# A Minibinder Against a Bifidobacterium ROK Family Protein

The target was a ROK family protein from Bifidobacterium, possibly a single domain of it. Its site combined a largely hydrophobic helical surface with neighbouring strands, loops and several arginines. The binder had 89 residues and three helices.

Target sequence: LEPNASFIYLSTDVGIGGAVVRGGHVEIGDHGFGGELGHVSVELRGPVCRCGRRGCLETYAGRRAMVESAGIASGSAAARRESINELIERWRDGDVKAAAVVDKAIEAMVSAIASAINICDVDTVMLGGVWSQFGPEIASHMQGMMRRQVLGYPEVRAKVLMADVTSKPALIGSAAIGLRRFIDNPMRFVSTD

Starting binder sequence: GKKEKKAKKKLMILMVELLFALLDLIDFIMAGNDEKDPKEAKKKKDKVEKAYDKVMKVIEKNPGIEYKLNGEKRALLNNLIVAYDILFN

All structures and changes in binding were predicted by computation, and none was confirmed by measurement. Each mutant was compared with the working design, the best up to that point. Residues belong to the binder unless assigned to the target.

## 1. Positions 29, 64, 76 and 85

The mutant carried methionine in place of Ile29, glutamate in place of Gly64, isoleucine in place of Leu76 and glutamate in place of Asp85. In short, binding was likely much worse, and the starting design stayed.

Asp85, on the third helix, had hydrogen-bonded to the target's Tyr9 and Ser11. The longer glutamate lost those bonds and approached target Asp13, suggesting charge repulsion. Ile76 kept leucine's partners, while positions 29 and 64 made little contact.

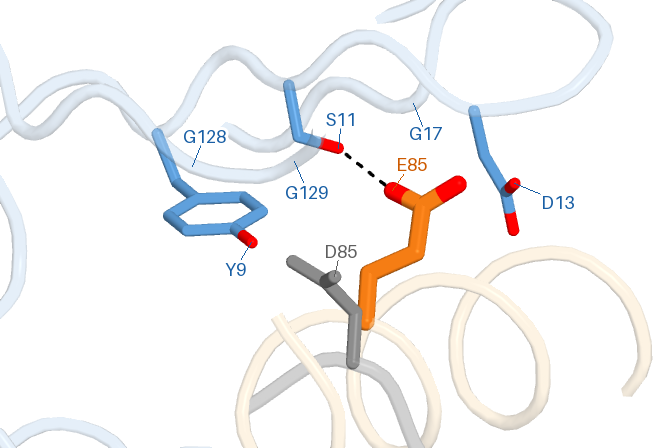
Glutamate in place of Asp85 near target Tyr9, Ser11 and Asp13, with the old side chain gray, the new one orange and target residues blue. Only one of the repeated predictions is pictured each time, with dashes for its possible hydrogen bonds; a bond that most other predictions lack is treated as absent in the text.

## 2. Positions 49, 79 and 85

Glutamine in place of Glu49, leucine in place of Asn79 and serine in place of Asp85 had essentially no predicted effect on binding, and were not adopted.

Leu79 extended asparagine's contact with target Phe182 to Val26 and Gly178. Ser85 preserved aspartate's hydrogen bonds, and Gln49 bonded to target Arg81. Any gain may have been offset at Tyr67, which lost its hold on target Arg50 and Glu58.

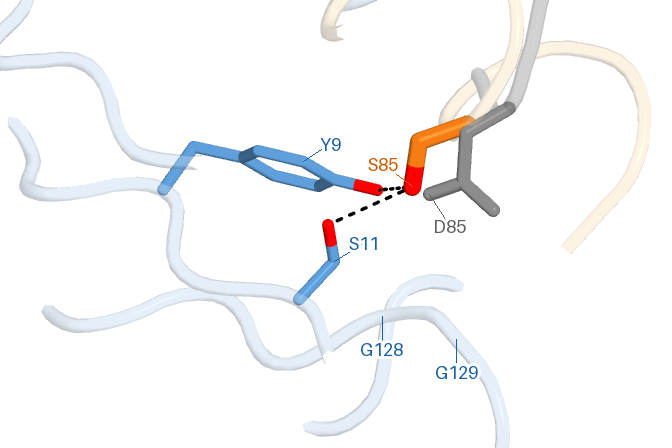
Serine in place of Asp85 near target Tyr9 and Ser11.

## 3. Positions 12, 57, 79 and 85

Here glutamate in place of Met12 and aspartate in place of Lys57 accompanied leucine in place of Asn79 and serine in place of Asp85. The model estimated that they boosted binding, and this became the working design.

Glu12, on the first helix, kept methionine's contact with target Phe189 and added hydrogen bonds to target Ser191. Ser85 also reached the backbone of target Gly129, while position 57 remained outside the interface. Since Leu79 and Ser85 had brought no net gain in the previous mutant, Glu12 was a plausible, though unisolated, contributor.

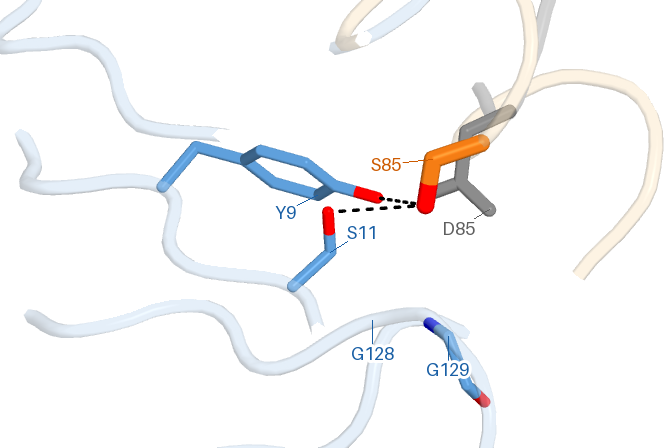
Serine in place of Asp85 near target Tyr9, Ser11 and Gly129.

## 4. Positions 22, 35 and 49

Once glutamate in place of Leu22, lysine in place of Glu35 and glutamine in place of Glu49 were introduced, the predicted interaction strengthened. All were carried forward.

The contacts did not explain this. Position 22 largely withdrew from target Leu179, position 49 gave up a salt bridge that had formed with target Arg81, and position 35 had no lasting partner.

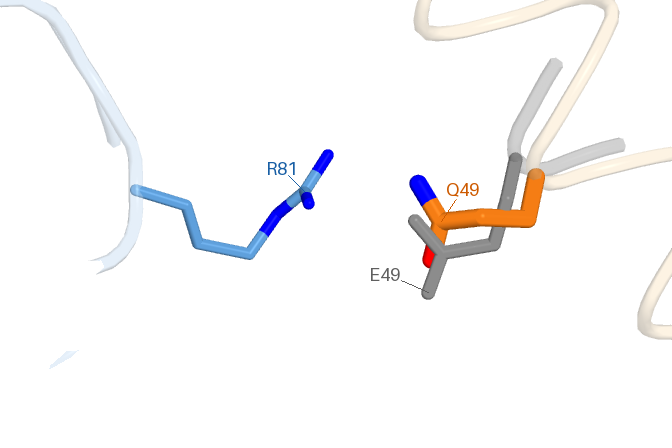
Glutamine in place of Glu49 near target Arg81.

## 5. Positions 23, 72 and 82

For isoleucine in place of Leu23, aspartate in place of Glu72 and isoleucine in place of Val82, the verdict was likely worse binding. The working design stood.

Ile23 kept leucine's partners, and Asp72 retained the salt bridge to target Arg188. The larger Ile82 shifted from target Tyr9 and Gly17 toward Ala19, and Tyr67 and Ser85 lost hydrogen bonds, perhaps reflecting a disturbed fit against the strands.

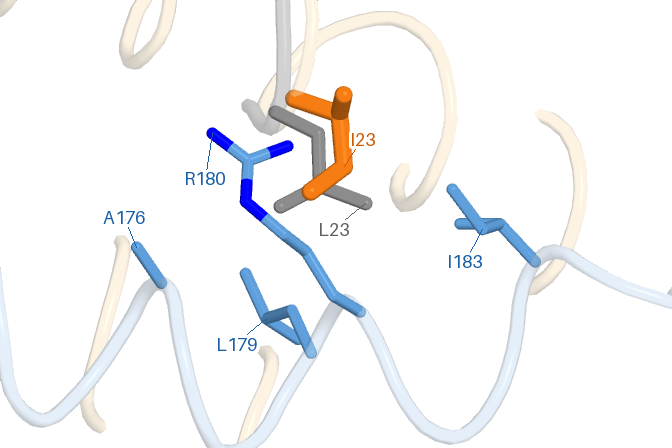
Isoleucine in place of Leu23 near target Leu179 and Ile183.

## 6. Positions 30, 33 and 51

Glutamate in place of Met30, glutamine in place of Asn33 and leucine in place of Ala51 improved predicted binding, giving a new working design.

Like methionine, Glu30 lay against target Ile172, but its carboxylate also paired with target Arg180. This combination of packing and complementary charge was the likeliest explanation, although the other substitutions, away from the interface, could have acted through the fold.

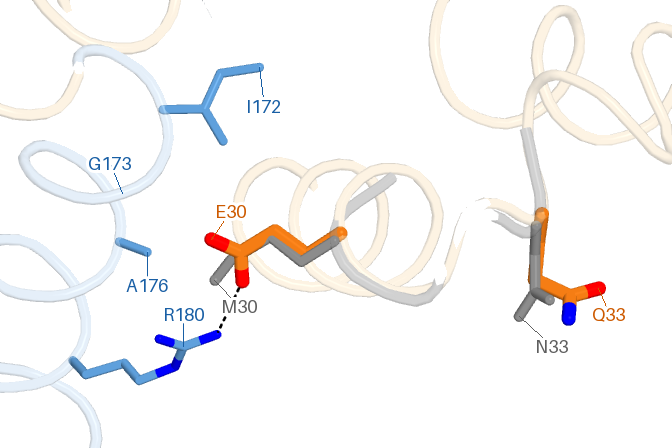
Glutamate in place of Met30 and glutamine in place of Asn33, shown with target Ile172 and Arg180.

## 7. Positions 19, 53 and 73

With isoleucine in place of Leu19, asparagine in place of Asp53 and leucine in place of Lys73, the model estimated greatly diminished binding. The mutant was set aside.

Leu19 had nestled among target Leu179, Phe182 and Ile183; isoleucine, branching nearer the backbone, scarcely reached that patch. Asn53 lost the salt bridge to target Arg81, and Leu73 the hydrogen bond to target Ser191. Each loss could have mattered.

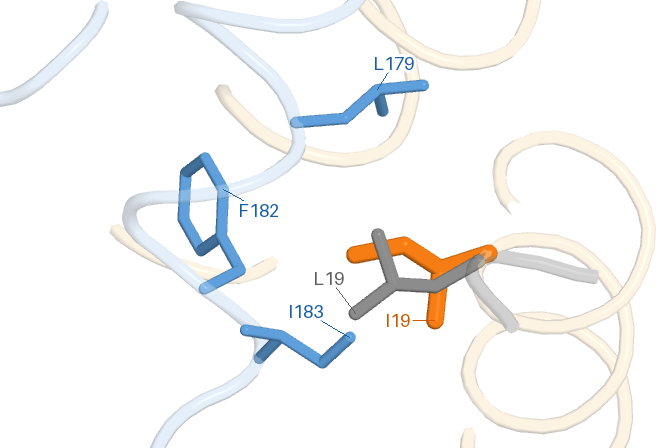
Isoleucine in place of Leu19 near target Leu179, Phe182 and Ile183.

## 8. Positions 23, 30 and 87

When serine in place of Leu23, serine in place of Glu30 and glutamine in place of Leu87 were introduced, the modelled interaction weakened, so none was kept.

The small serines surrendered packing against target Leu179 and Ile172, respectively, along with their contacts with target Arg180. Gln87 also left target Ile172. The hydrophobic surface was presumably less well covered.

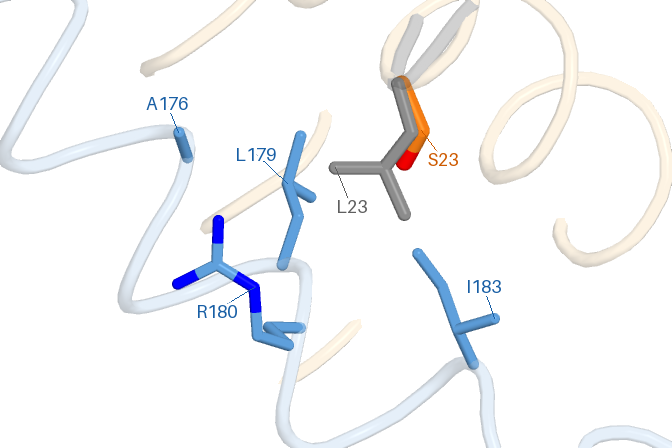
Serine in place of Leu23 near target Leu179, Arg180 and Ile183.

## 9. Positions 20, 60 and 86

Tyrosine in place of Phe20, aspartate in place of Glu60 and valine in place of Ile86 likely meant much worse binding. The working design was unchanged.

The main partners survived: target Pro186 for Tyr20, Arg64 for Asp60, and Tyr9, Leu171 and Ile172 for Val86. Valine may have filled its pocket less completely, and Tyr67 lost its bond to target Glu58, but the contacts hardly explained so large a decline.

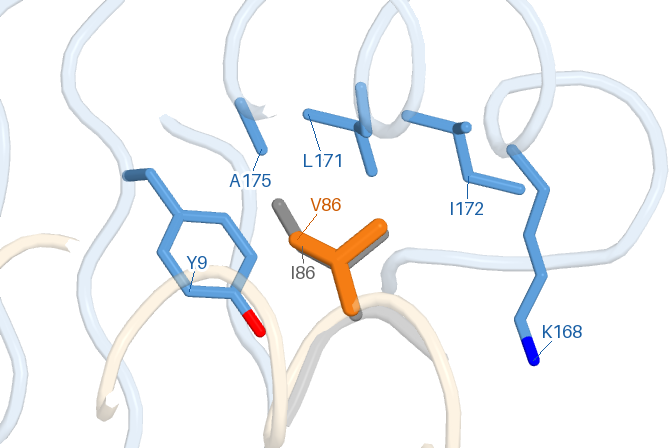
Valine in place of Ile86 near target Tyr9, Leu171 and Ile172.

## 10. Positions 23, 63 and 71

Isoleucine in place of Leu23, isoleucine in place of Pro63 and proline in place of Gly71 weakened predicted binding and were dropped.

Ile23 traded target Arg180 for Ile183. Ile63 and Pro71 gained packing on target Arg50 and His31, respectively, but Tyr67 disengaged from target Arg50 and Glu58. Moving a proline may have reshaped the region around this loop tyrosine.

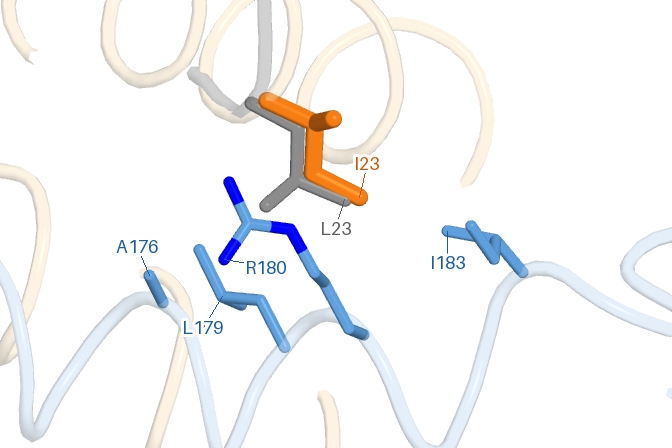
Isoleucine in place of Leu23 near target Leu179, Arg180 and Ile183.

## 11. Positions 30, 49 and 86

The next mutant had lysine in place of Glu30, glutamate in place of Gln49 and lysine in place of Ile86. The model estimated a sharp fall in binding, and it was not retained.

Lys30 brought positive charge beside target Arg180, where there had been a salt bridge. Lys86 bonded to target Ser174 but left Ile172, putting a charge in hydrophobic surroundings. These costs apparently outweighed any benefit from Glu49's restored bridge to target Arg81.

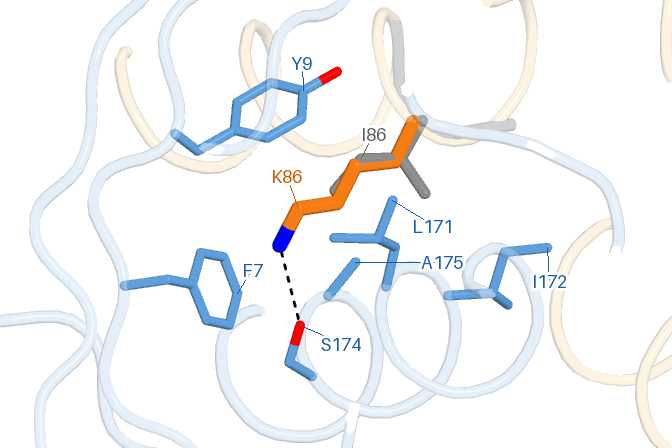
Lysine in place of Ile86 near target Tyr9, Leu171, Ile172 and Ser174.

## 12. Positions 12, 19 and 79

Once glutamine in place of Glu12, lysine in place of Leu19 and asparagine in place of Leu79 were introduced, the predicted interaction weakened greatly. The working design remained.

Lys19 exchanged its hydrophobic packing for a hydrogen bond to the backbone of target Phe182, probably a poor trade. Asn79 lost target Val26, and Gln12 bonded only to the backbone of target Ser191.

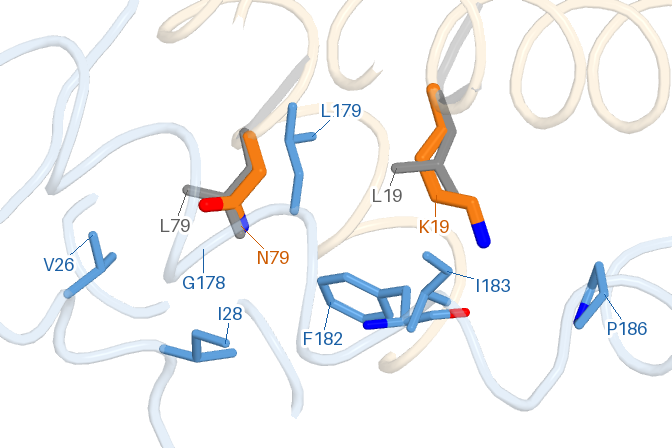
Asparagine in place of Leu79 and lysine in place of Leu19 near target Val26, Leu179 and Phe182.

## 13. Positions 53, 60 and 82

For tryptophan in place of Asp53, threonine in place of Glu60 and threonine in place of Val82, the short answer was likely worse binding. None was adopted.

The second helix lost its salt bridges to target Arg81 and Arg64, and the bulky tryptophan only grazed the surface. Thr82 kept target Tyr9 but lost Gly17 and Gly18. Poorer charge matching was a plausible cause.

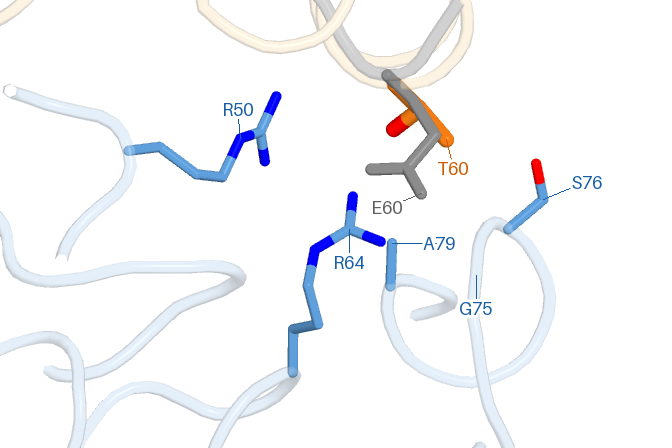
Threonine in place of Glu60 near target Arg64 and Ser76.

## 14. Positions 63, 67 and 86

Tryptophan in place of Pro63, isoleucine in place of Tyr67 and glutamate in place of Ile86 severely weakened predicted binding and were rejected.

The mutant could not be reliably positioned on the target, so its contacts were unknown. Isoleucine could not have reproduced Tyr67's hydrogen bonds to target His39 and Glu58, and glutamate presumably suited Ile86's hydrophobic pocket poorly.

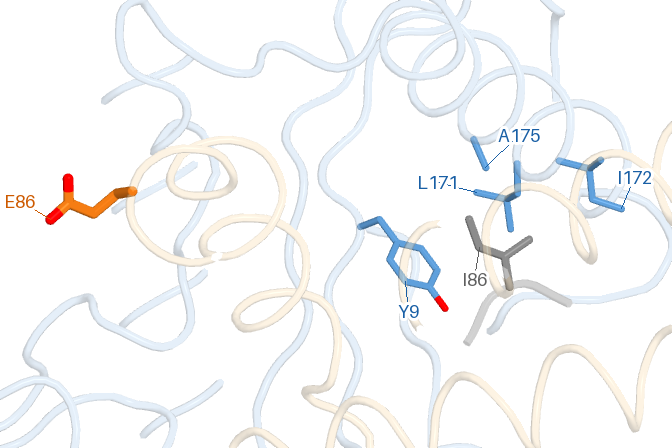
Glutamate in place of Ile86, laid onto the working design's pose, near target Tyr9, Leu171 and Ile172.

## 15. Positions 23, 52 and 89

The model estimated that tyrosine in place of Leu23, arginine in place of Tyr52 and glutamine in place of Asn89 diminished binding. The working design was kept.

Tyr23 left target Leu179 and hydrogen-bonded to Arg180, which lost its bridges to the binder's Asp27 and Glu30. Arg52 replaced tyrosine's hydrogen bond to target Asp13 with a salt bridge, but approached target Arg63 and Arg81. Gln89's new bonds to target Gly129 and Ser132 apparently did not compensate.

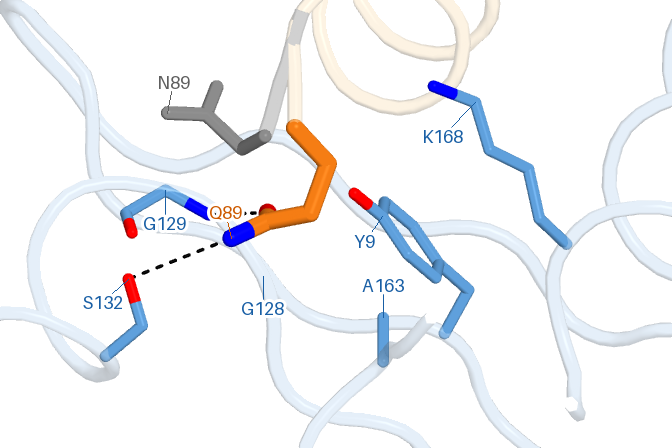
Glutamine in place of Asn89 near target Gly129, Ser132 and Ala163.

## What the target wanted

The best design was mutant 6, combining its substitutions with those of mutants 3 and 4. Its modelled interface was confident, and its predicted binding far better than at the start.

Final binder sequence: GKKEKKAKKKLEILMVELLFAELDLIDFIEAGQDKKDPKEAKKKKDKVQKLYDKVMDVIEKNPGIEYKLNGEKRALLNLLIVAYSILFN

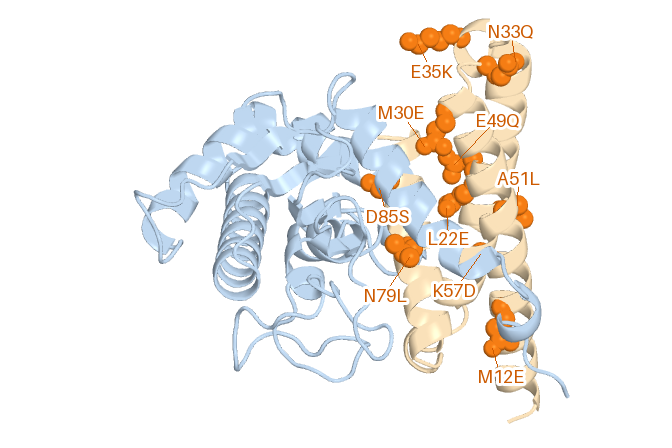
The final complex, with the target pale blue, the binder pale orange and side chains differing from the start as orange spheres.

Because substitutions came in groups, individual preferences remained inferences. The predictions favored a hydrophobic centre, with leucines at 19, 23, 76 and 79 around target Leu179 and Phe182, and Ile26, Ile86 and Leu87 covering target Ile172. Against the strands, they favored compact Val82 and a short hydrogen-bonding side chain at 85.

Around that centre, they favored acidic side chains facing target arginines: Asp27 and Glu30 at Arg180, Asp53 at Arg81, Glu60 at Arg64 and Glu72 at Arg188. Position 49 was an exception, since glutamine served there. Glu12 and Lys73 bonded to target Ser191, while Tyr67 combined packing with hydrogen bonding.

The predictions disfavored mutants with charges at 19 or 86, positive residues near target Arg180 or Arg81, or a long acid near target Asp13. Even conservative replacements of Leu19, Leu23 and Ile86 appeared only in mutants predicted to bind less well.